The target is a PTS EIIA type-2 domain-containing protein from Mammaliicoccus, and the sequence shown may be just one domain of it. The binding site spans helices, strands and loops, with hydrophobic side chains lying among polar and charged ones.

Target sequence: MNKNLFHEIQTKNTLYQDVIKEIGHQLKKDNTIKSHDNYFQEVLSREKDGNIEIFPEVILPHIQSENILETTIYLIKGKNDLIKWHNKPLKLIVLLNLKPNEDPEVLIEIQTFMRNLAEESYVETLIK

Starting design, a helical minibinder of 63 residues: MTEKEKERLRAYRVLQNAMDALGDQLEGRGVSPEEFFKQLAPKFSDPELFDDVVSEVYEEWKQ

Structure prediction before any mutation:
């Protein structure tokens, strides 16, 4: 498993937009994105391109752009309170940041992870 | 909704997002996105149903 690919975060932020700002700051601090402001706009605009809710209270926002310097997957949960998204509580945010021209081995790892997300029991292990 | 219908919808939503995320890079490498996603034998209760969902999502994405 690529140890730099997966990141688990429990956030005190309770609003989706604030969570994305928090992650953007972390990604910029780690030099894994070029622009925090571009990242925030790209993530929020993803919802306009398609439905990111993969099943109740679980969303899969994803960004594939030149702004992404390193591919990462963030598994995000609220620390004390559930995160609110469009006035709905979220149990889990799966945030995928994919750089262009990624290594095939990494694409296979992402695909394996995505396949597992189709299994309710796997998702439950991520939420717990 | 039955458990099979719920399982199909989950697979459909996940595959829509996965195809949207990876499809362009896979095609750029000469890799069929449809075959790529079918290669991982899923723990899906009906593997032929999973393959049908992959094909459906691919055809939608391709348009």
């Amino acid at each position: 498993m690529n140890k730099n690919l997966f990141h688990e975060i429990q956030t005190k932020n309770t609003l989706y937009q604030d969570v994305i700002k928090e992650i953007g700051h972390q990604l910029k601090k780690d030099n894994t994105i070029k622009s925090h402001d571009n990242y925030f706009q790209e993530v929020l605009s993803r919802e306009k391109d398609g439905n990111i809710e993969i099943f109740p209270e679980v969303i899969l926002p994803h960004i594939q752009s030149e702004n992404i310097l390193e591919t990462t997957i963030y598994l995000i949960k609220g620390k004390n309170d559930l995160i609110k998204w469009h006035n709905k509580p979220l149990k889990l945010i799966v945030l995928l940041n994919l750089k262009p021209n990624e290594d095939p081995e990494v694409l296979i790892e992402i695909q394996t992870f995505m396949r597992n997300l189709a299994e309710e029991s796997y998702v439950e292990t991520l939420i717990k | 909704m039955t458990e099979k219908e719920k399982e199909r919808l989950r697979a459909y939503r996940v595959l829509q997002n996965a195809m949207d995320a990876l499809g362009d890079q896979l095609e750029g490498r000469g890799v069929s996105p449809e075959e790529f996603f079918k290669q991982l034998a899923p723990k899906f209760s009906d593997p032929e149903l999973f393959d049908d969902v992959v094909s459906e999502v691919y055809e939608e994405w391709k348009q």

The structures and outcomes described here are all computed predictions, and none has been measured.

The binder's first helix runs past the target's Ile54, Arg46, His62 and Leu98, while its second lies against the target helix bearing Gln111 and Arg115. Each variant is made from the running best, initially the starting design, and compared with it. Edited residues always belong to the binder, and the partners named for them belong to the target.

The first variant is A21D + L22M. Ala21 rests against the target's His62, and Leu22 against Leu98 and Ile110. Predicted binding is far weaker. The model finds no reliable pose, so there are no new contacts to read. Burying a carboxylate near hydrophobic residues is a plausible cost, though the methionine may contribute.

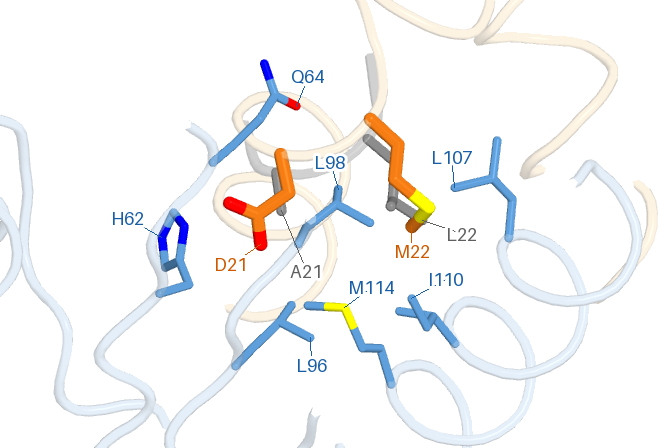
L22M and A21D near the target's His62, Leu98 and Ile110, with old side chains gray, new ones orange and target residues blue. Only one of the repeated predictions is pictured each time, with dashes for its possible hydrogen bonds; the discussion ignores those that don't recur across predictions.

L22K + P42K replaces the same leucine along with a proline that only grazes the target's Arg115. This variant ranks far lower. Again the binder has no dependable placement. Lysine at 22 would bring a charge to Leu98 and Ile110, a likely penalty that cannot be separated from the loss of the proline.

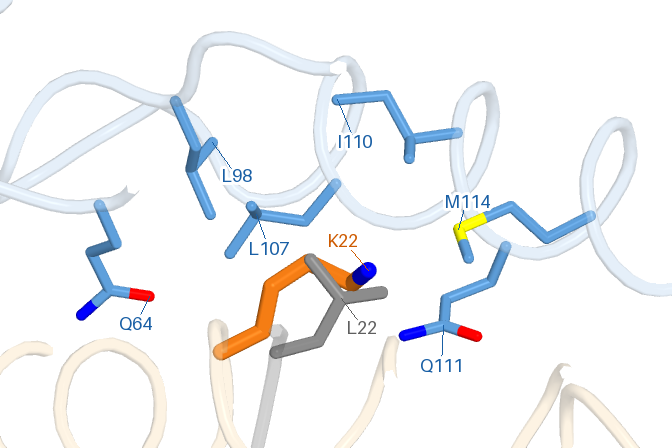
L22K beside the target's Leu98, Leu107 and Ile110.

In R10N + L22V, the leucine changes together with Arg10, which lies against the target's Phe55 and Glu120 and hydrogen-bonds to the Ala118 backbone. The result is a predicted loss. Asn10 keeps only Phe55, and Val22 touches Leu107 instead of Leu98 and Ile110. Both side chains are shorter, so lost reach may be the cause.

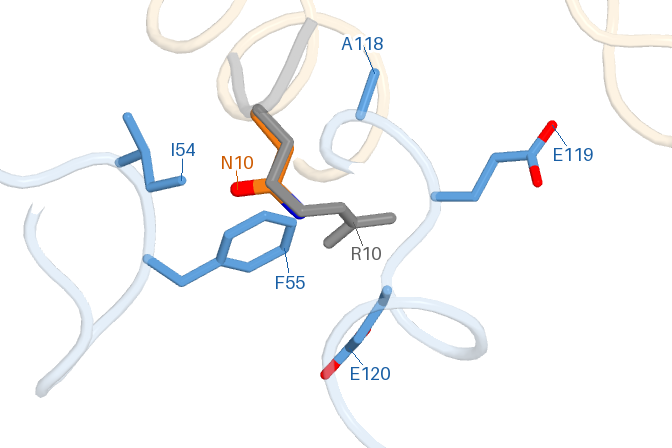
R10N with the target's Phe55, Ala118 and Glu120.

D20N + A41E comes next. Asp20 forms a salt bridge with the target's Arg46, touches His62 and makes a backbone hydrogen bond to Gln64, while Ala41 brushes Arg115. By the model, this variant is less likely to bind. Asn20 retains only a faint contact with His62, and Glu41 gains a backbone hydrogen bond to Arg115. Asparagine has nearly the shape of aspartate without the charge, so the missing salt bridge is the natural suspect.

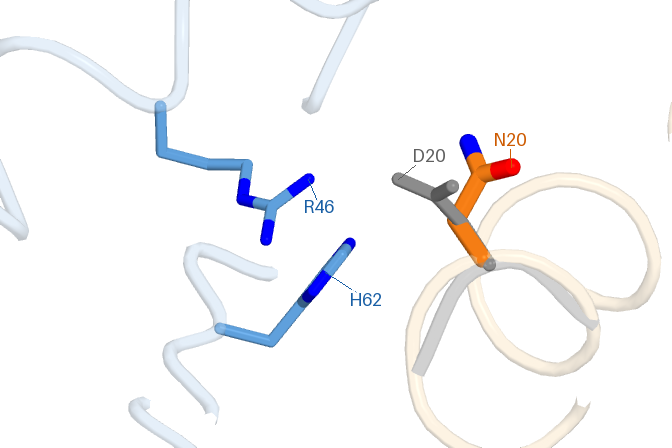
D20N near the target's Arg46 and His62.

F37W + A41K enlarges Phe37, which sits against the target's Gln111, and again replaces the alanine near Arg115. The ranking is essentially unchanged, and the starting design stays. Trp37 extends to Met114 and Arg115, and Lys41 makes a backbone hydrogen bond to Arg115. Lost contacts elsewhere, including binder Val14 with target Met114, may offset these additions.

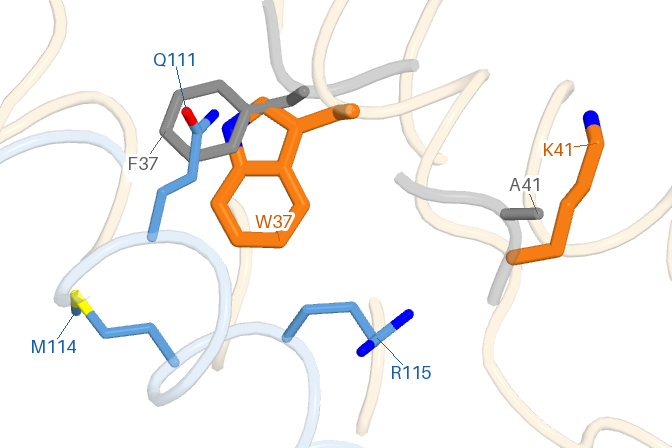
F37W and A41K beside the target's Gln111, Met114 and Arg115.

Q25N + R29F + F37A alters both helices. Gln25 touches the target's Leu98 and Pro100 and hydrogen-bonds to the backbone of Lys99 and Glu102. Arg29 bonds to the backbone of Asn101 and Glu102 and touches Pro104, and Phe37 meets Gln111. A large predicted loss follows. Asn25 turns to Gln64 and Leu107, Phe29 lies against Pro104, Leu107 and Ile108, and Ala37 has no lasting contact. Giving up the hydrogen bonds to the target loop and the ring at 37 together probably outweighs the new hydrophobic contact.

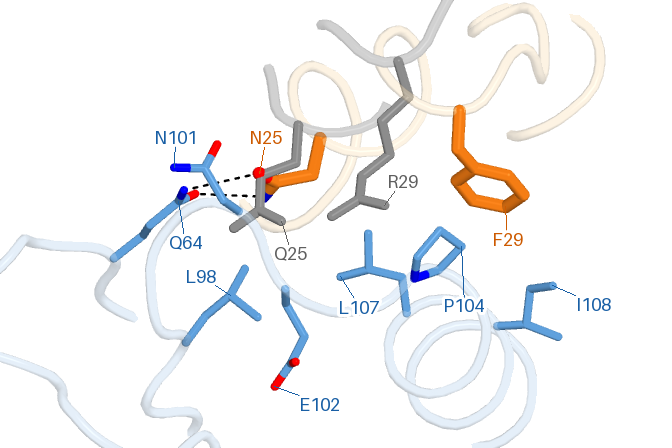
Q25N and R29F among the target's Gln64, Asn101, Glu102, Pro104 and Leu107.

A21E + L22I returns to the alanine at the target's His62 and the leucine at Leu98 and Ile110. The variant is much less likely to bind, by the model, and no trustworthy pose emerges. Isoleucine keeps position 22 hydrophobic, which casts suspicion on the acid at 21, although a change of shape at 22 could also matter.

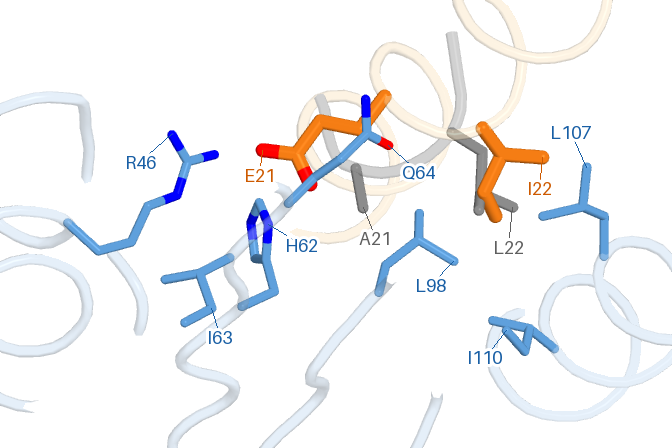
A21E and L22I near the target's His62, Leu98 and Ile110.

R13K + R29Y changes Arg13, which leans on the target's Ile54, and Arg29, at the Asn101 to Pro104 loop. It ranks higher and becomes the running best. Lys13 still touches Ile54. Tyr29 keeps the Glu102 backbone hydrogen bond and the Pro104 contact, and adds Leu107. Tyrosine offers both a ring and a hydrogen-bond donor, which plausibly suits a place where exposed backbone borders hydrophobic side chains, though the lysine may share the credit.

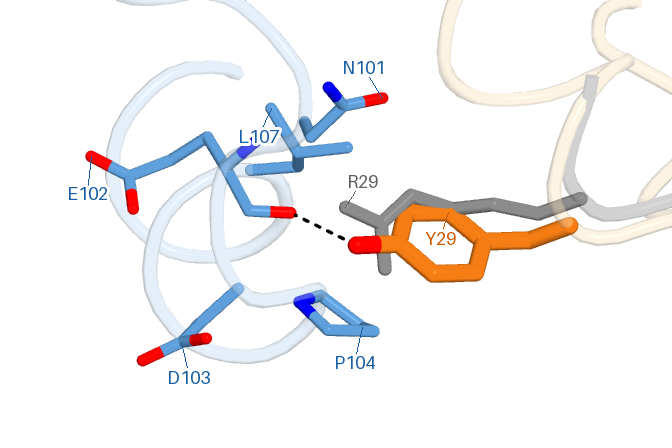
R29Y with the target's Glu102, Pro104 and Leu107.

Q25V + L40Q follows. Gln25 now touches the target's Pro100 and bonds to the backbone of Lys99, Asn101 and Glu102, while Leu40 touches Gln111 and makes a backbone hydrogen bond to Arg115. Predicted binding is weaker. Val25 contacts Leu107, and Gln40 only skims the target helix. Valine's side chain cannot make the loop hydrogen bonds, and in this pose the glutamine seems to offer little in return.

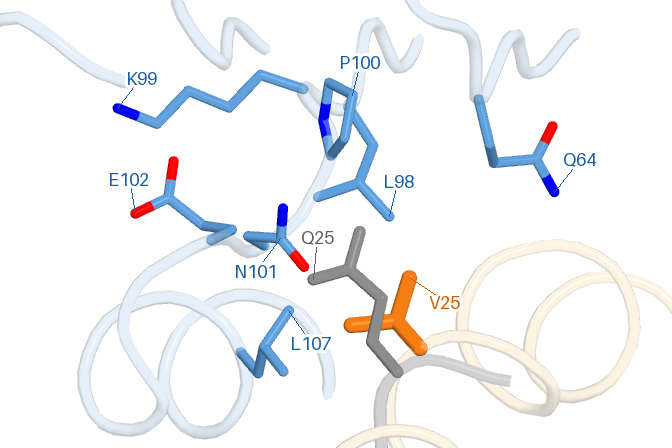
Q25V near the target's Lys99, Asn101, Glu102 and Leu107.

K13L + L40E removes the lysine at the target's Ile54 and the leucine at Gln111 and Arg115. This one ranks far lower. The binder adopts a different pose, in which neither new residue holds a contact. With the whole arrangement changed, the contacts cannot show which edit is responsible.

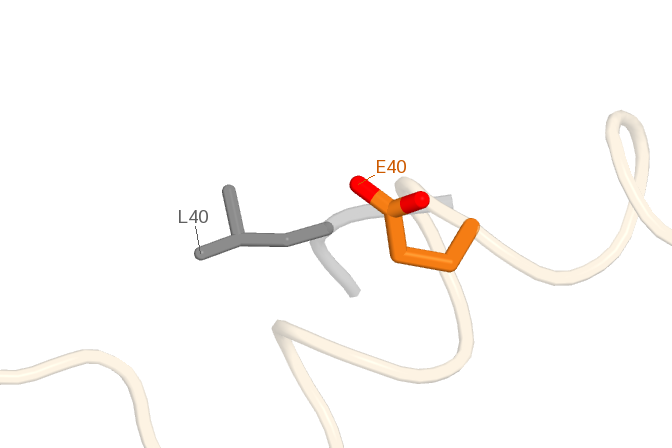
L40E with the old binder laid onto the new pose, and no target residue close enough to draw.

In R10Q + F36L, the outgoing arginine touches the target's Phe55, and the phenylalanine touches Ile108 and Gln111. Predicted binding stays about level, and the edits are not kept. Gln10 preserves the Phe55 contact, while Leu36 keeps only Gln111. These positions appear to allow some variation, perhaps helped by a new contact between binder Leu22 and target Met114.

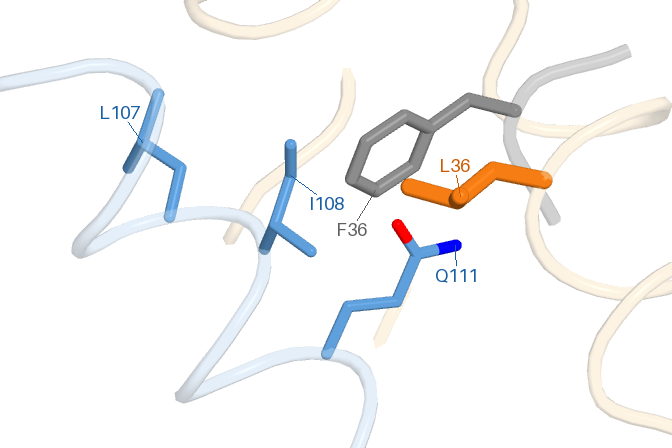
F36L beside the target's Leu107, Ile108 and Gln111.

A11V + L40Q pairs a change at Ala11, on the fringe of the target's Ala118, with glutamine again replacing the leucine at Gln111 and Arg115. The predicted gain is large, making this the running best. Val11 still only grazes Ala118, but Gln40 now lies against Gln111 and Arg115 and hydrogen-bonds to the latter. Binder Phe36 regains Leu107, and binder Ser45 forms a backbone hydrogen bond with Glu119. An amide plausibly suits this polar face, yet L40Q ranked lower alongside Q25V, so its value may depend on how the helices settle.

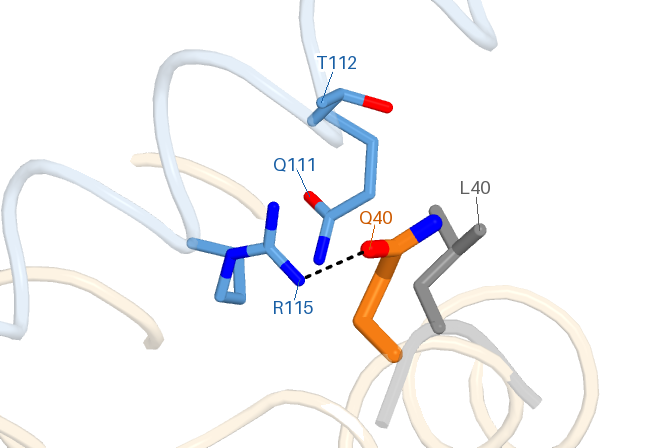
L40Q with the target's Gln111, Thr112 and Arg115.

E7M + A21L + Q25V changes Glu7, which has no lasting target contact, Ala21 at the target's His62, and Gln25 at the Lys99 to Glu102 loop. By the model, binding is more likely, and this becomes the running best. Met7 stays clear of the target and Val25 touches it only lightly, but Leu21 reaches His62, Leu96 and Leu98. Filling this hydrophobic space is the likeliest benefit, consistent with the poor showing of variants with acids at 21, though no variant isolates it.

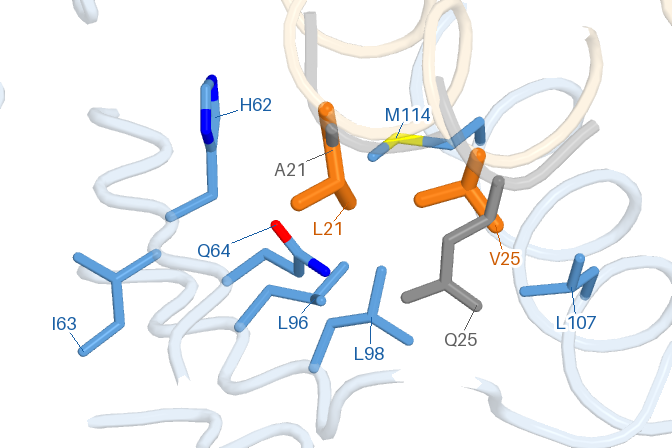
A21L and Q25V near the target's His62, Leu96, Leu98 and Leu107.

Y12K + Q16E edits first-helix residues that have no steady partner on the target. The ranking hardly moves, and the running best stands. Neither new side chain engages the target, which probably explains why charges are tolerated here.

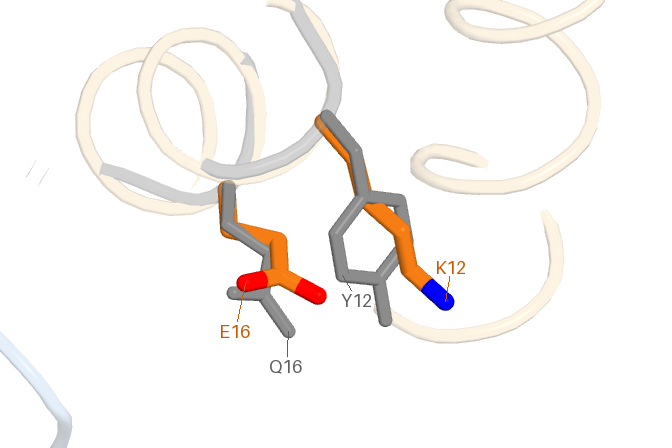
Y12K and Q16E, with no target residue near enough to draw.

D20Q + F44M replaces the aspartate paired with the target's Arg46 and a loop phenylalanine lying against Arg115, Ala118 and Glu119. The outcome is a predicted loss. Met44 keeps the same partners. Gln20 touches His62 and hydrogen-bonds to Arg46 and the Asp49 backbone, but the salt bridge is gone. As with asparagine, a neutral amide seems a poor substitute for the charge.

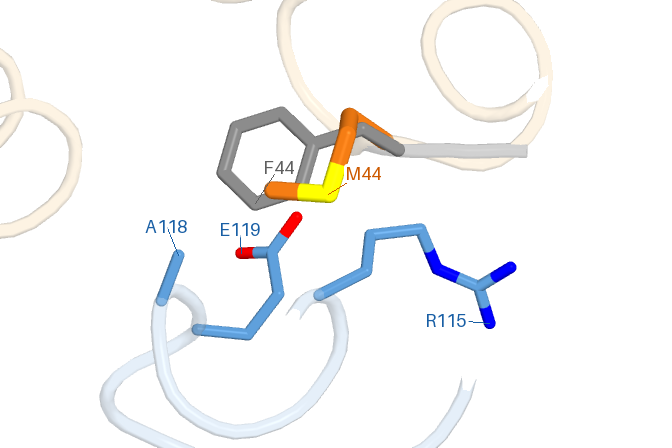
F44M with the target's Arg115, Ala118 and Glu119.

P33I + W61Y changes residues in the second and third helices, neither in steady contact with the target. Predicted binding is much weaker. The replacements also stay off the target, so the contacts do not explain the drop. An effect on the binder's own fold is possible.

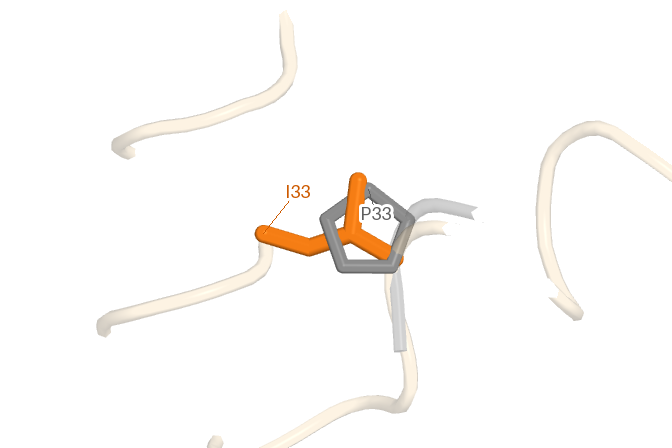
P33I, with no target residue within drawing range.

In A18L + F36Y + F50V, Ala18 starts against the target's Met114, Phe36 against Leu107, Ile108 and Gln111, and Phe50 against Arg115. The variant ranks lower. Leu18 adds Gln111, Tyr36 hydrogen-bonds to Gln111 but leaves Leu107 and Ile108, and Val50 loses the target. Binder Val14 also loses Ile54, and binder Asn17 its bond to the Asn51 backbone. The bulkier Leu18 may displace the first helix, although the lost aromatic contacts could matter as much.

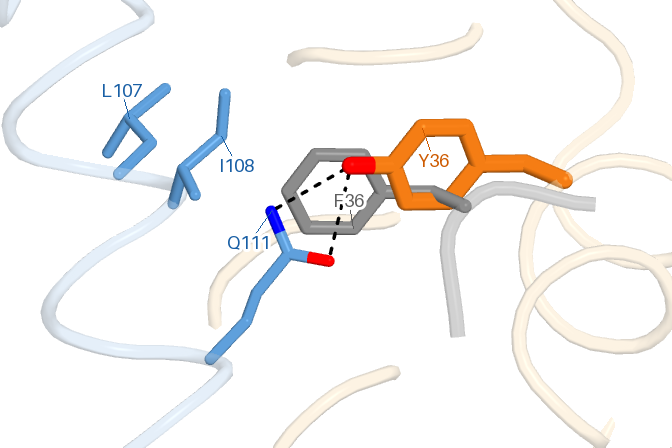
F36Y beside the target's Leu107, Ile108 and Gln111.

E27K + P33I replaces a glutamate and the same proline, both without lasting target contacts. The model makes this variant far less likely to bind. Lys27 stays free and Ile33 just brushes Gln111, while binder Phe37 loses its contact with Gln111 and binder Gln40 its hydrogen bond there. Both variants containing P33I fall sharply, suggesting that the proline helps set the start of the second helix.

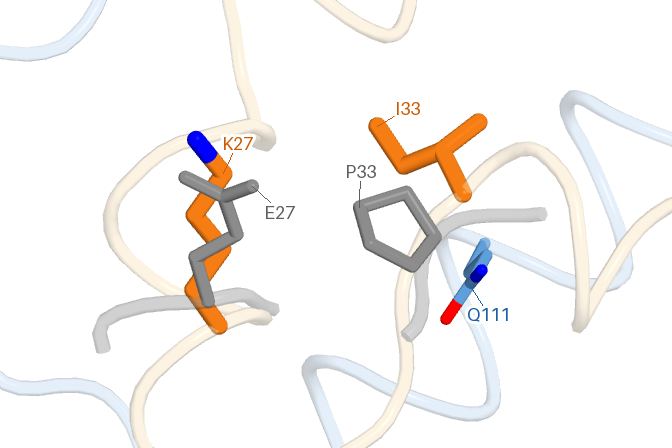
P33I and E27K near the target's Gln111, with the old binder laid onto the new pose.

The overall best design carries E7M + A11V + R13K + A21L + Q25V + R29Y + L40Q. It ranks far higher than the start, and its interface is predicted with confidence.

Final sequence: MTEKEKMRLRVYKVLQNAMDLLGDVLEGYGVSPEEFFKQQAPKFSDPELFDDVVSEVYEEWKQ

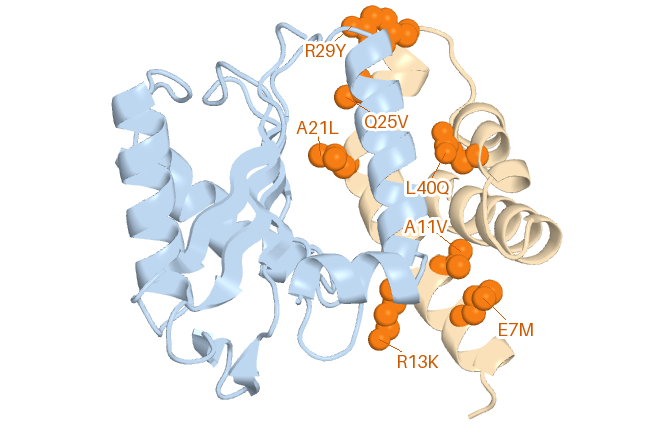
The final complex, with the target pale blue, the binder pale orange and side chains that differ from the start as orange spheres.

Because the edits come in groups, what this target wants remains partly inference. On the binder's first helix, the predictions favor an acid at 20 for the target's Arg46, a leucine-sized hydrophobe at 21 for His62, Leu96 and Leu98, and tyrosine at 29 to bond with the Asn101 and Glu102 backbone while touching Leu107. The best design also keeps binder Val14 and Ala18 against target Met114, binder Asn17 at Asn51 and His62, and long side chains at 10 and 13 over Phe55 and Ile54.

Further along the binder, the predictions favor bulky hydrophobes at 36 and 37 against the target's Gln111 region and, in this setting, glutamine at 40 to hydrogen-bond with Gln111, Thr112 and Arg115. Binder Phe44 and Phe50 cover Arg115, and binder Ser45 bonds to Glu119.

The predictions disfavor variants with an acid at binder position 21 or 40, a neutral amide at 20, or any tested replacement of Leu22. They also favor keeping the binder's Pro33, even though it makes no steady contact with the target.